Mutating an antibody Fv against a nuclease

The target was a nuclease from an Actinomycetota bacterium.

Target sequence, possibly a single domain: MMTKASAGLLMPSESDSPFTTFTWTGAARRPLTTARLLELTGHTPDTVVEVVDLQHFFRNVAYRQPWHDRQQARDVRKFERLLRVIERHLTDVQVYRVGTVRIDAYLVGRCGNDLTGLQTVLIET

Starting Fv, with VH and VL each numbered sequentially: VH: QVQLVESGGGVVQPGRSLRLSCASSGFDSSKYLAHWVRQPPGKGLEWVAFINLKGNVKYYSDSVKGRFTISRDNSKNTVYLQMNSLRAEDTALYYCARHLYSPFDPNERSYWGQGTLVTVSS VL: EIVLTQSPSSLSASVQDRVTITCRASQVVRFFLAWFQQKPGKAPKLLIYAAKYLQSGVPSRFRGSGSGTDFTLTISSLQPEDFATYYCQQYGSAPFTFGGGTKVDIK

Predicted structure:
């Protein structure tokens, strides 16, 4: 479901990046802490993590804005669909922004006993 | 460091023209949306004009439409407001405001200049 | 054109008071609403964007809430530096109108 909705879609930043899906089987049985997220993703324990909500992450790409050009307006529909798929299938979604300049962004939600979601990369200088 | 400097204000007679400039430094101007916002002395803020990153989308308040033109030259890090057929009600302090277009910055940055005063009087 | 009606137009408050300012839009703007603070002789300063997110460097005593047409700026414990005029601005639809302002004065 999320794999289809994100296929071919690039998250814009200073360098556009695709989405990939992940599942951490059984990981929802314990609370997800920043430390636990860094372990699951293979980042060092002292890596900077910023937590934002799903609306903040998608605020400029999943909603039609008066200043969008034609390409941006077409992409809004794809991001709206992706957002709806995420909201339909996951609960308690949080976005973990790991690192600085090169940011690994993890959109993590709960599906039963599993943590699952999407990963992309943001370049923000 | 980030800096916005408006210039081009002054005292002019009704019907005349002025060109305001908003020069920026310390950031990549091409990544920032731009607005002109004015404030008549002792009054509230009034949005005037908008230009997007490429300059191909522009909006104007009804009070200035047809008389004012916003433009930008990203190679010079400058945004302009051409004000034609000036009226007494255009008297105000004119601010240039720049707004980072996310998704490049999750902490939506906003910068304002000090303003340049335009006085239209006979 | 979307009209933003701020309430109250002015208020008097003491340091440590909880202050609530409202902004009502004549049409739906979803969450595309910003709050600005302006002190006399100074340019406006962005406090809140997208209805509820604090701009970098803004104290956590400021809180934005609401969506659609009804929005609120709350200052949980007013400080001496918070005496200013506050404006909402919508950016969901051009023209990008401002509210009329709310002046917060010392009681």
């Amino acid at each position: 479901m999320m794999t289809k909705a994100s296929a071919g879609l690039l998250m814009p930043s200073e360098s556009d990046s695709p989405f990939t899906t992940f599942t951490w089987t059984g990981a929802a049985r314990r609370p997800l802490t920043t430390a636990r997220l860094l372990e699951l993703t293979g980042h060092t324990p002292d890596t900077v993590v910023e937590v934002v909500d799903l609306q903040h992450f998608f605020r400029n790409v999943a909603y039609r804005q008066p200043w969008h050009d034609r390409q941006q307006a077409r992409d809004v529909r794809k991001f709206e669909r992706l957002l709806r798929v995420i909201e339909r299938h996951l609960t308690d979604v949080q976005v973990y922004r790991v690192g600085t300049v090169r940011i690994d962004a993890y959109l993590v939600g709960r599906c039963g006993n599993d943590l699952t979601g999407l990963q992309t990369v943001l370049i923000e200088t | 460091q980030v800096q916005l400097v408006e210039s081009g204000g002054g005292v002019v007679q009704p019907g005349r023209s002025l060109r305001l400039s908003c020069a920026s430094s310390g950031f990549d101007s091409s990544k920032y949306l731009a607005h002109w916002v004015r404030q008549p002395p002792g009054k509230g803020l009034e949005w005037v004009a908008f230009i997007n990153l490429k300059g191909n989308v522009k909006y104007y308040s009804d009070s200035v439409k047809g008389r004012f033109t916003i433009s930008r030259d990203n190679s010079k890090n400058t945004v302009y407001l051409q004000m034609n057929s000036l009226r007494a009600e255009d008297t105000a302090l004119y601010y240039c405001a720049r707004h980072l277009y996310s998704p490049f910055d999750p902490n939506e940055r906003s910068y304002w200049g000090q303003g340049t005063l335009v006085t239209v009087s006979s | 054109e979307i009209v933003l009606t701020q309430s109250p137009s002015s208020l008097s408050a003491s340091v440590q008071d909880r202050v609530t300012i409202t902004c009502r839009a004549s049409q739906v703007v979803r969450f595309f609403l910003a709050w600005f603070q302006q002190k006399p002789g100074k340019a406006p300063k962005l406090l809140i964007y997208a209805a509820k997110y604090l701009q970098s460097g803004v104290p956590s005593r400021f809180r934005g809430s609401g969506s659609g047409t009804d929005f609120t700026l709350t200052i949980s414990s007013l400080q001496p530096e918070d005496f200013a005029t506050y404006y909402c601005q919508q950016y969901g639809s051009a023209p990008f109108t401002f509210g009329g302002g709310t002046k917060v004065d010392i009681k």

Every structure described here, and every gain or loss in binding, was a computational estimate rather than a measurement.

1. The model suggested that arginine in place of VH Lys31 and leucine in place of VL Phe31 left affinity far lower than before. The lysine had made no stable contact, whereas the phenylalanine had rested against target Gln55 and Tyr63. Losing that ring may have mattered, but the variant could not be placed reliably. The starting design remained the running best.

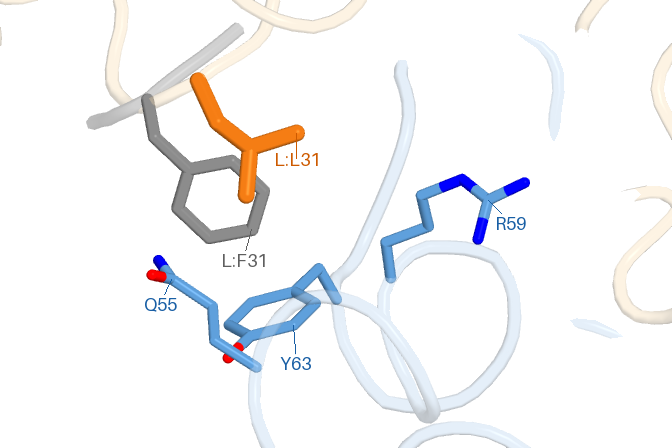
Leucine (orange) in place of VL Phe31 (gray), with target Gln55, Arg59 and Tyr63 (blue). The close-ups each come from a single predicted structure, whose polar contacts are dashed; the text counts only contacts that most of the models share.

2. With tryptophan in place of both VH Leu33 and VL Phe96, asparagine in place of VH Lys54 and tyrosine in place of VH Ser102, predicted affinity diminished sharply. No dependable structure emerged. Larger rings may have crowded target Asn60, Pro66 and Trp67, and neutral asparagine could not reproduce the lysine's salt bridge to target Asp69.

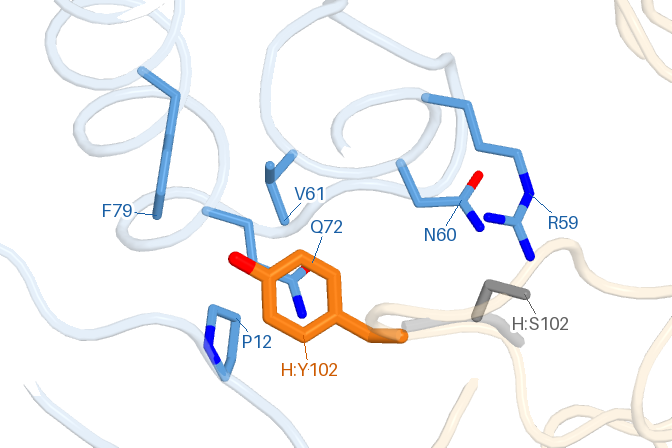
Tyrosine in place of VH Ser102, with target residues including Arg59, Asn60 and Val61.

3. For phenylalanine in place of VH Tyr59, leucine in place of VL Tyr53 and glycine in place of VL Phe96, the model returned greatly impaired binding. The binding geometry was uncertain. The mutations removed hydroxyls from residues that had hydrogen-bonded to target Asp53, Gln55 and the His56 and Pro66 backbones, along with a ring against target Pro66 and Trp67.

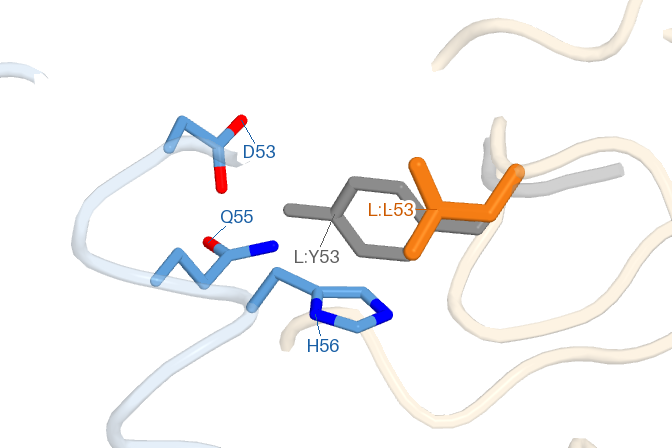
Leucine in place of VL Tyr53, overlaid on the earlier pose, with target Asp53, Gln55 and His56.

4. When it came to tyrosine in place of VL Phe32, leucine in place of VL Tyr91 and valine in place of VL Phe96, predicted binding got worse. The new tyrosine hydrogen-bonded to target Asn60 and the Arg59 backbone, but valine lost the packing against target Pro66 and Trp67. The Fv shifted, and VL Tyr49 lost its hydrogen bond to target His56. The losses apparently outweighed the gains.

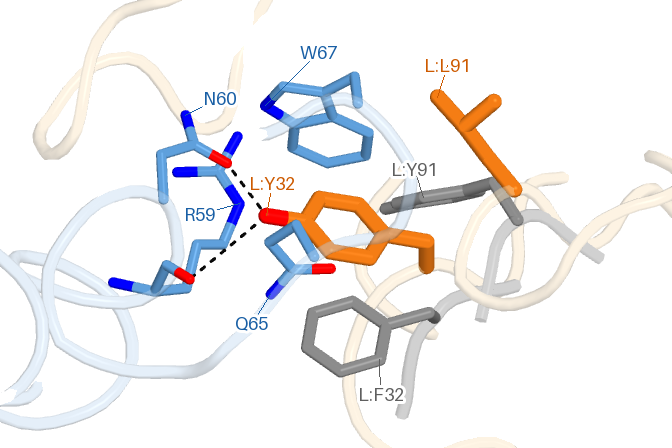
Tyrosine in place of VL Phe32 and leucine in place of VL Tyr91, with target Arg59, Asn60, Gln65 and Trp67 and the old binder overlaid on the new pose.

5. Once arginine was put in place of VH Leu100, histidine in place of VH Asn107 and alanine in place of both VL Gly92 and VL Ser93, the modelled interaction was strengthened. Leucine had lacked a lasting contact, while the long, positive arginine formed a salt bridge with target Glu14. That was a plausible contributor, though not isolated; the other positions still only grazed the target. This variant became the running best.

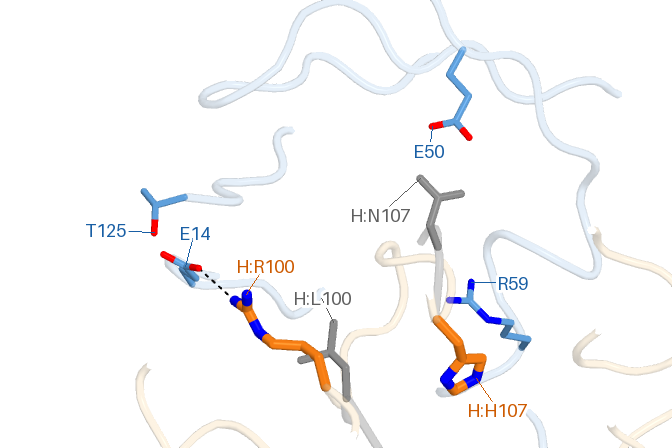
Histidine in place of VH Asn107 and arginine in place of VH Leu100, with target Glu14, Glu50, Arg59 and Thr125.

6. The model suggested that alanine in place of VH Phe50, glutamine in place of VL Tyr49, asparagine in place of VL Tyr53 and isoleucine in place of VL Ala92 left affinity much lower. Alanine no longer reached target Trp67, glutamine only brushed target His56 and Arg59, and asparagine held target His56 but lost Asp53 and Gln55. Smaller side chains seemed poor substitutes for these broad rings.

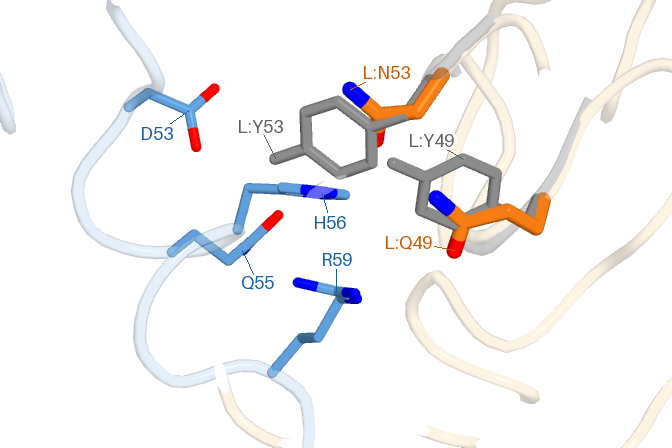
Asparagine in place of VL Tyr53 and glutamine in place of VL Tyr49, with target Asp53, Gln55, His56 and Arg59.

7. With serine in place of VH Asp105 and leucine in place of VL Phe96, predicted affinity improved over the running best. Serine kept the hydrogen bond from its backbone to target Arg59 while removing a negative charge, perhaps easing repulsion from target Glu124. Leucine touched target Pro66 more lightly than phenylalanine had, and VH Phe50 took over from VH Tyr59 against that proline. Both mutations were carried forward.

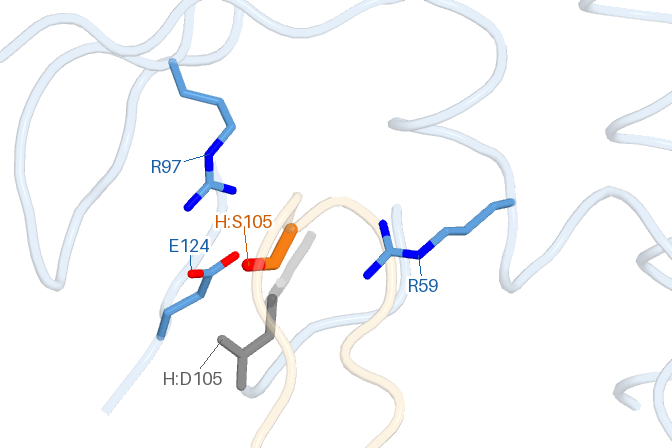
Serine in place of VH Asp105, with target Arg59, Arg97 and Glu124.

8. For glutamate in place of VH Asn56, valine in place of VH Phe104 and leucine in place of VL Tyr53, the model returned severely impaired binding. The phenylalanine had nestled among hydrophobic target residues including Met11, Phe57, Phe79 and Leu122; valine reached only target Leu122 and Glu124. Glutamate put a like charge beside target Asp69. Either could have hurt, while leucine retained the packing against target His56.

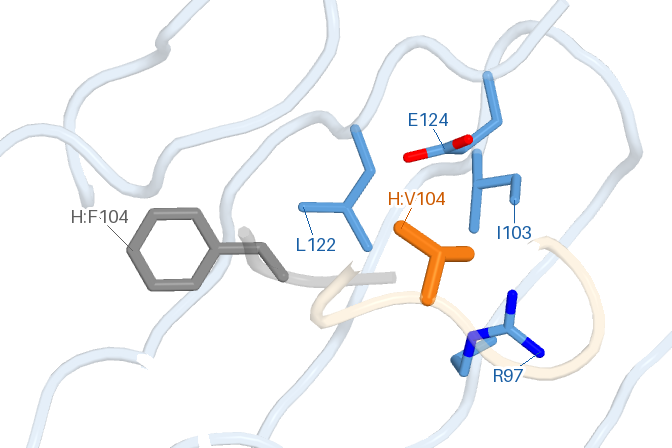
Valine in place of VH Phe104, with target Arg97, Ile103, Leu122 and Glu124 and the old binder overlaid on the new pose.

9. When it came to leucine in place of VH Arg100, aspartate in place of VH Ser105 and serine in place of VL Ala93, predicted binding got worse. These returns to starting residues removed the salt bridge to target Glu14 and set a negative charge near target Glu124, suggesting a poorer match to this acidic patch.

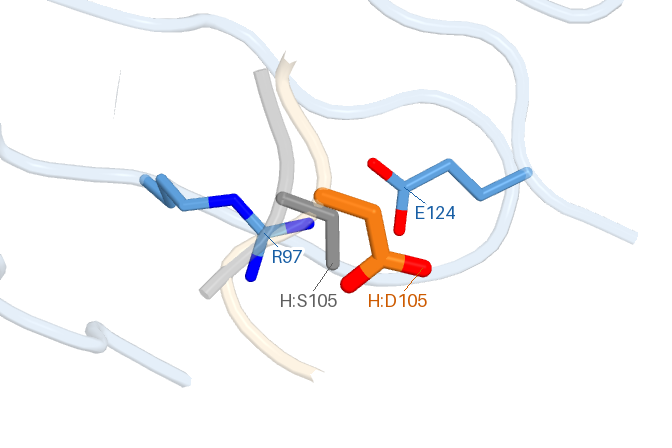
Aspartate in place of VH Ser105, with target Arg97 and Glu124.

10. Once proline was put in place of VH Leu53, methionine in place of VH His99 and lysine in place of VH Arg109, the computed interaction was strengthened. None steadily touched the target before or after, so direct contacts did not explain the gain. Elsewhere, VH Asn56 gained a hydrogen bond to target Asp69, while VH Arg100 lost its bridge to target Glu14. This variant became the running best.

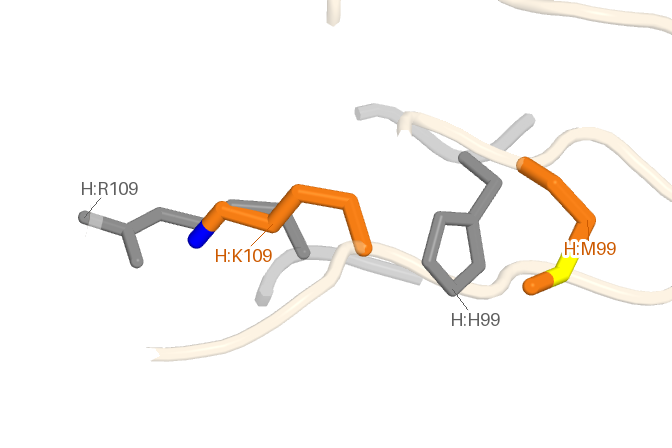
Lysine in place of VH Arg109 and methionine in place of VH His99, with no target residue near enough to draw.

11. The model suggested that aspartate in place of VH Lys54, threonine in place of VH Ser102 and tyrosine in place of both VL Lys52 and VL Ala94 left affinity far lower. The lysines' salt bridges to target Asp69 and Asp53 vanished, with likely repulsion replacing the former. Threonine lost the backbone hydrogen bond to target Asn60. New packing of VL Tyr94 against target Pro66 evidently did not compensate.

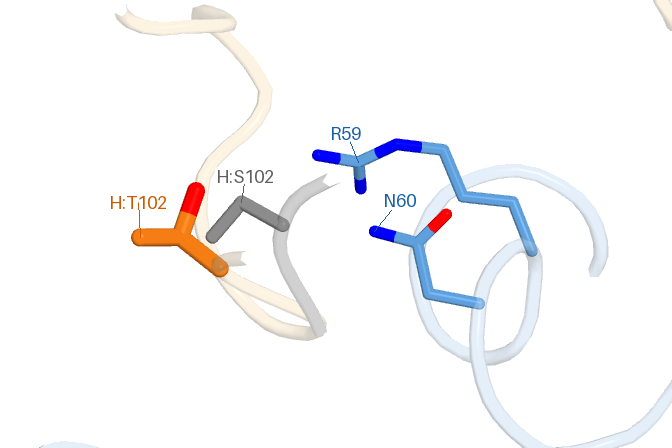
Threonine in place of VH Ser102, with target Arg59 and Asn60.

12. With tryptophan in place of VH Tyr101, glutamate in place of VL Phe32, valine in place of VL Tyr53 and leucine in place of VL Ala92, predicted affinity diminished greatly. Tryptophan kept target Trp67 but lost Asn60, and glutamate traded packing against target Tyr63 and Gln65 for a hydrogen bond to the latter. Nonpolar valine gave up the hydrogen bonds to target Asp53, Gln55 and His56.

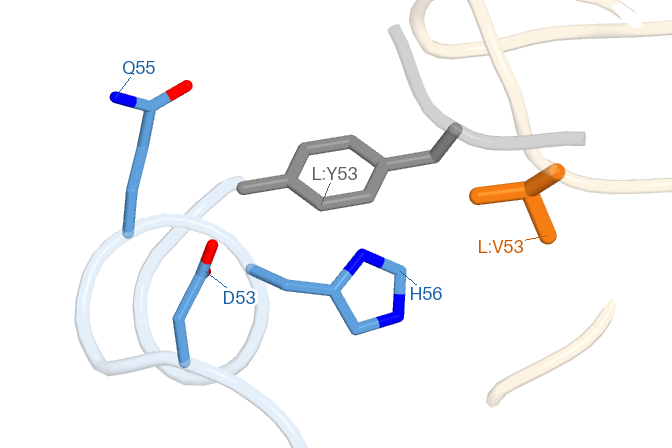
Valine in place of VL Tyr53, with target Asp53, Gln55 and His56.

13. For aspartate in place of VH His107, arginine in place of VH Glu108 and asparagine in place of VL Tyr91, the model returned much weaker binding. Aspartate took over the glutamate's salt bridge to target Arg59, and arginine paired with target Glu50. However, the glutamate's hydrogen bond to target Asn60 and the tyrosine's packing against target Trp67 disappeared, perhaps costing more than the new bridges supplied.

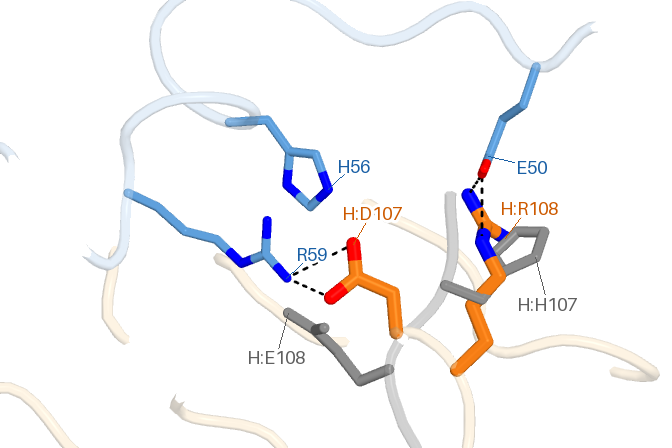
Arginine in place of VH Glu108 and aspartate in place of VH His107, with target Glu50, His56 and Arg59 and the old binder overlaid on the new pose.

14. When it came to tyrosine in place of VL Arg30, serine in place of VL Ala93 and phenylalanine in place of VL Leu96, predicted binding got far worse. Tyrosine lost the arginine's faint contact with target Tyr63 and Arg64. Phenylalanine regained target Pro66, but VH Phe50 left it, and VH Asn52 and Asn56 lost their hydrogen bonds to target Trp67 and Asp69, possibly a poor exchange.

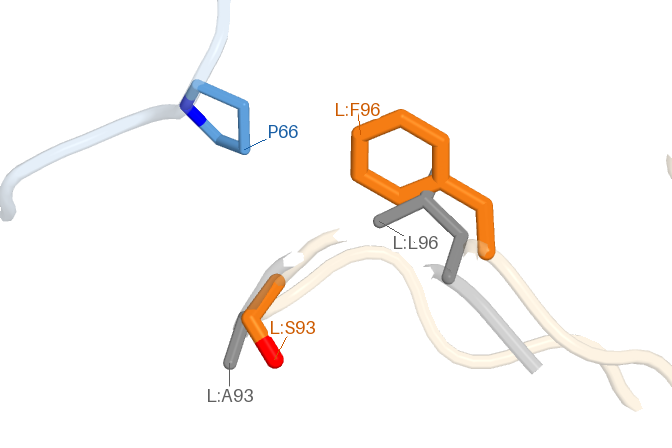
Phenylalanine in place of VL Leu96 and serine in place of VL Ala93, with target Pro66.

15. Once aspartate was put in place of VH Leu33, proline in place of VL Ala94 and glutamate in place of VL Leu96, the modelled interaction was badly undermined. Proline lay against target Pro66, but aspartate lost the leucine's contact with target Trp67, and glutamate found no stable partner. VH Asn52 and Asn56 again lost their hydrogen bonds. Charged groups probably suited this nonpolar patch poorly.

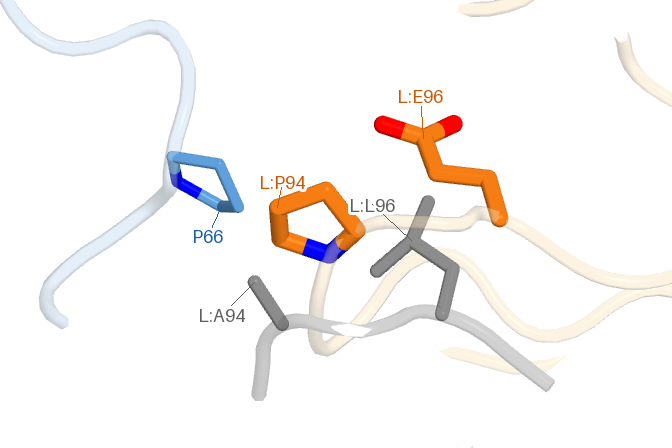
Proline in place of VL Ala94 and glutamate in place of VL Leu96, with target Pro66.

The overall best was variant 10, which also carried the mutations of variants 5 and 7. It was predicted to bind far better than the starting design, with a confidently modelled interface.

Final sequence: VH: QVQLVESGGGVVQPGRSLRLSCASSGFDSSKYLAHWVRQPPGKGLEWVAFINPKGNVKYYSDSVKGRFTISRDNSKNTVYLQMNSLRAEDTALYYCARMRYSPFSPHEKSYWGQGTLVTVSS VL: EIVLTQSPSSLSASVQDRVTITCRASQVVRFFLAWFQQKPGKAPKLLIYAAKYLQSGVPSRFRGSGSGTDFTLTISSLQPEDFATYYCQQYAAAPLTFGGGTKVDIK

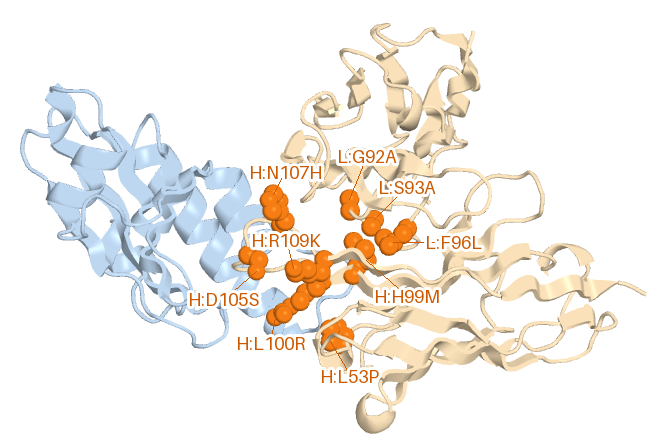
The final complex, with the target pale blue, the binder pale orange and side chains differing from the start as orange spheres.

The predictions favored hydrophobic and aromatic side chains around target Pro66 and Trp67, supplied by VH Leu33, Phe50 and Tyr101 and VL Tyr91. They also favored rings at VL 31 and 32 against target Tyr63, hydrogen-bonding tyrosines at VL 49 and 53 around target His56, and a large hydrophobic residue at VH 104. Lysines at VH 54 and VL 52 complemented target Asp69 and Asp53, while VH Ser102, Ser105 and Glu108 held target Arg59 and Asn60. Arginine at VH 100, neutral serine at VH 105 and leucine at VL 96 accompanied gains.

The predictions argued against shrinking VL Tyr53 or VH Phe104, placing acids near target Asp69 or Glu124, and introducing charge beside target Pro66 and Trp67. Because every variant combined mutations, each single-position preference remained an inference.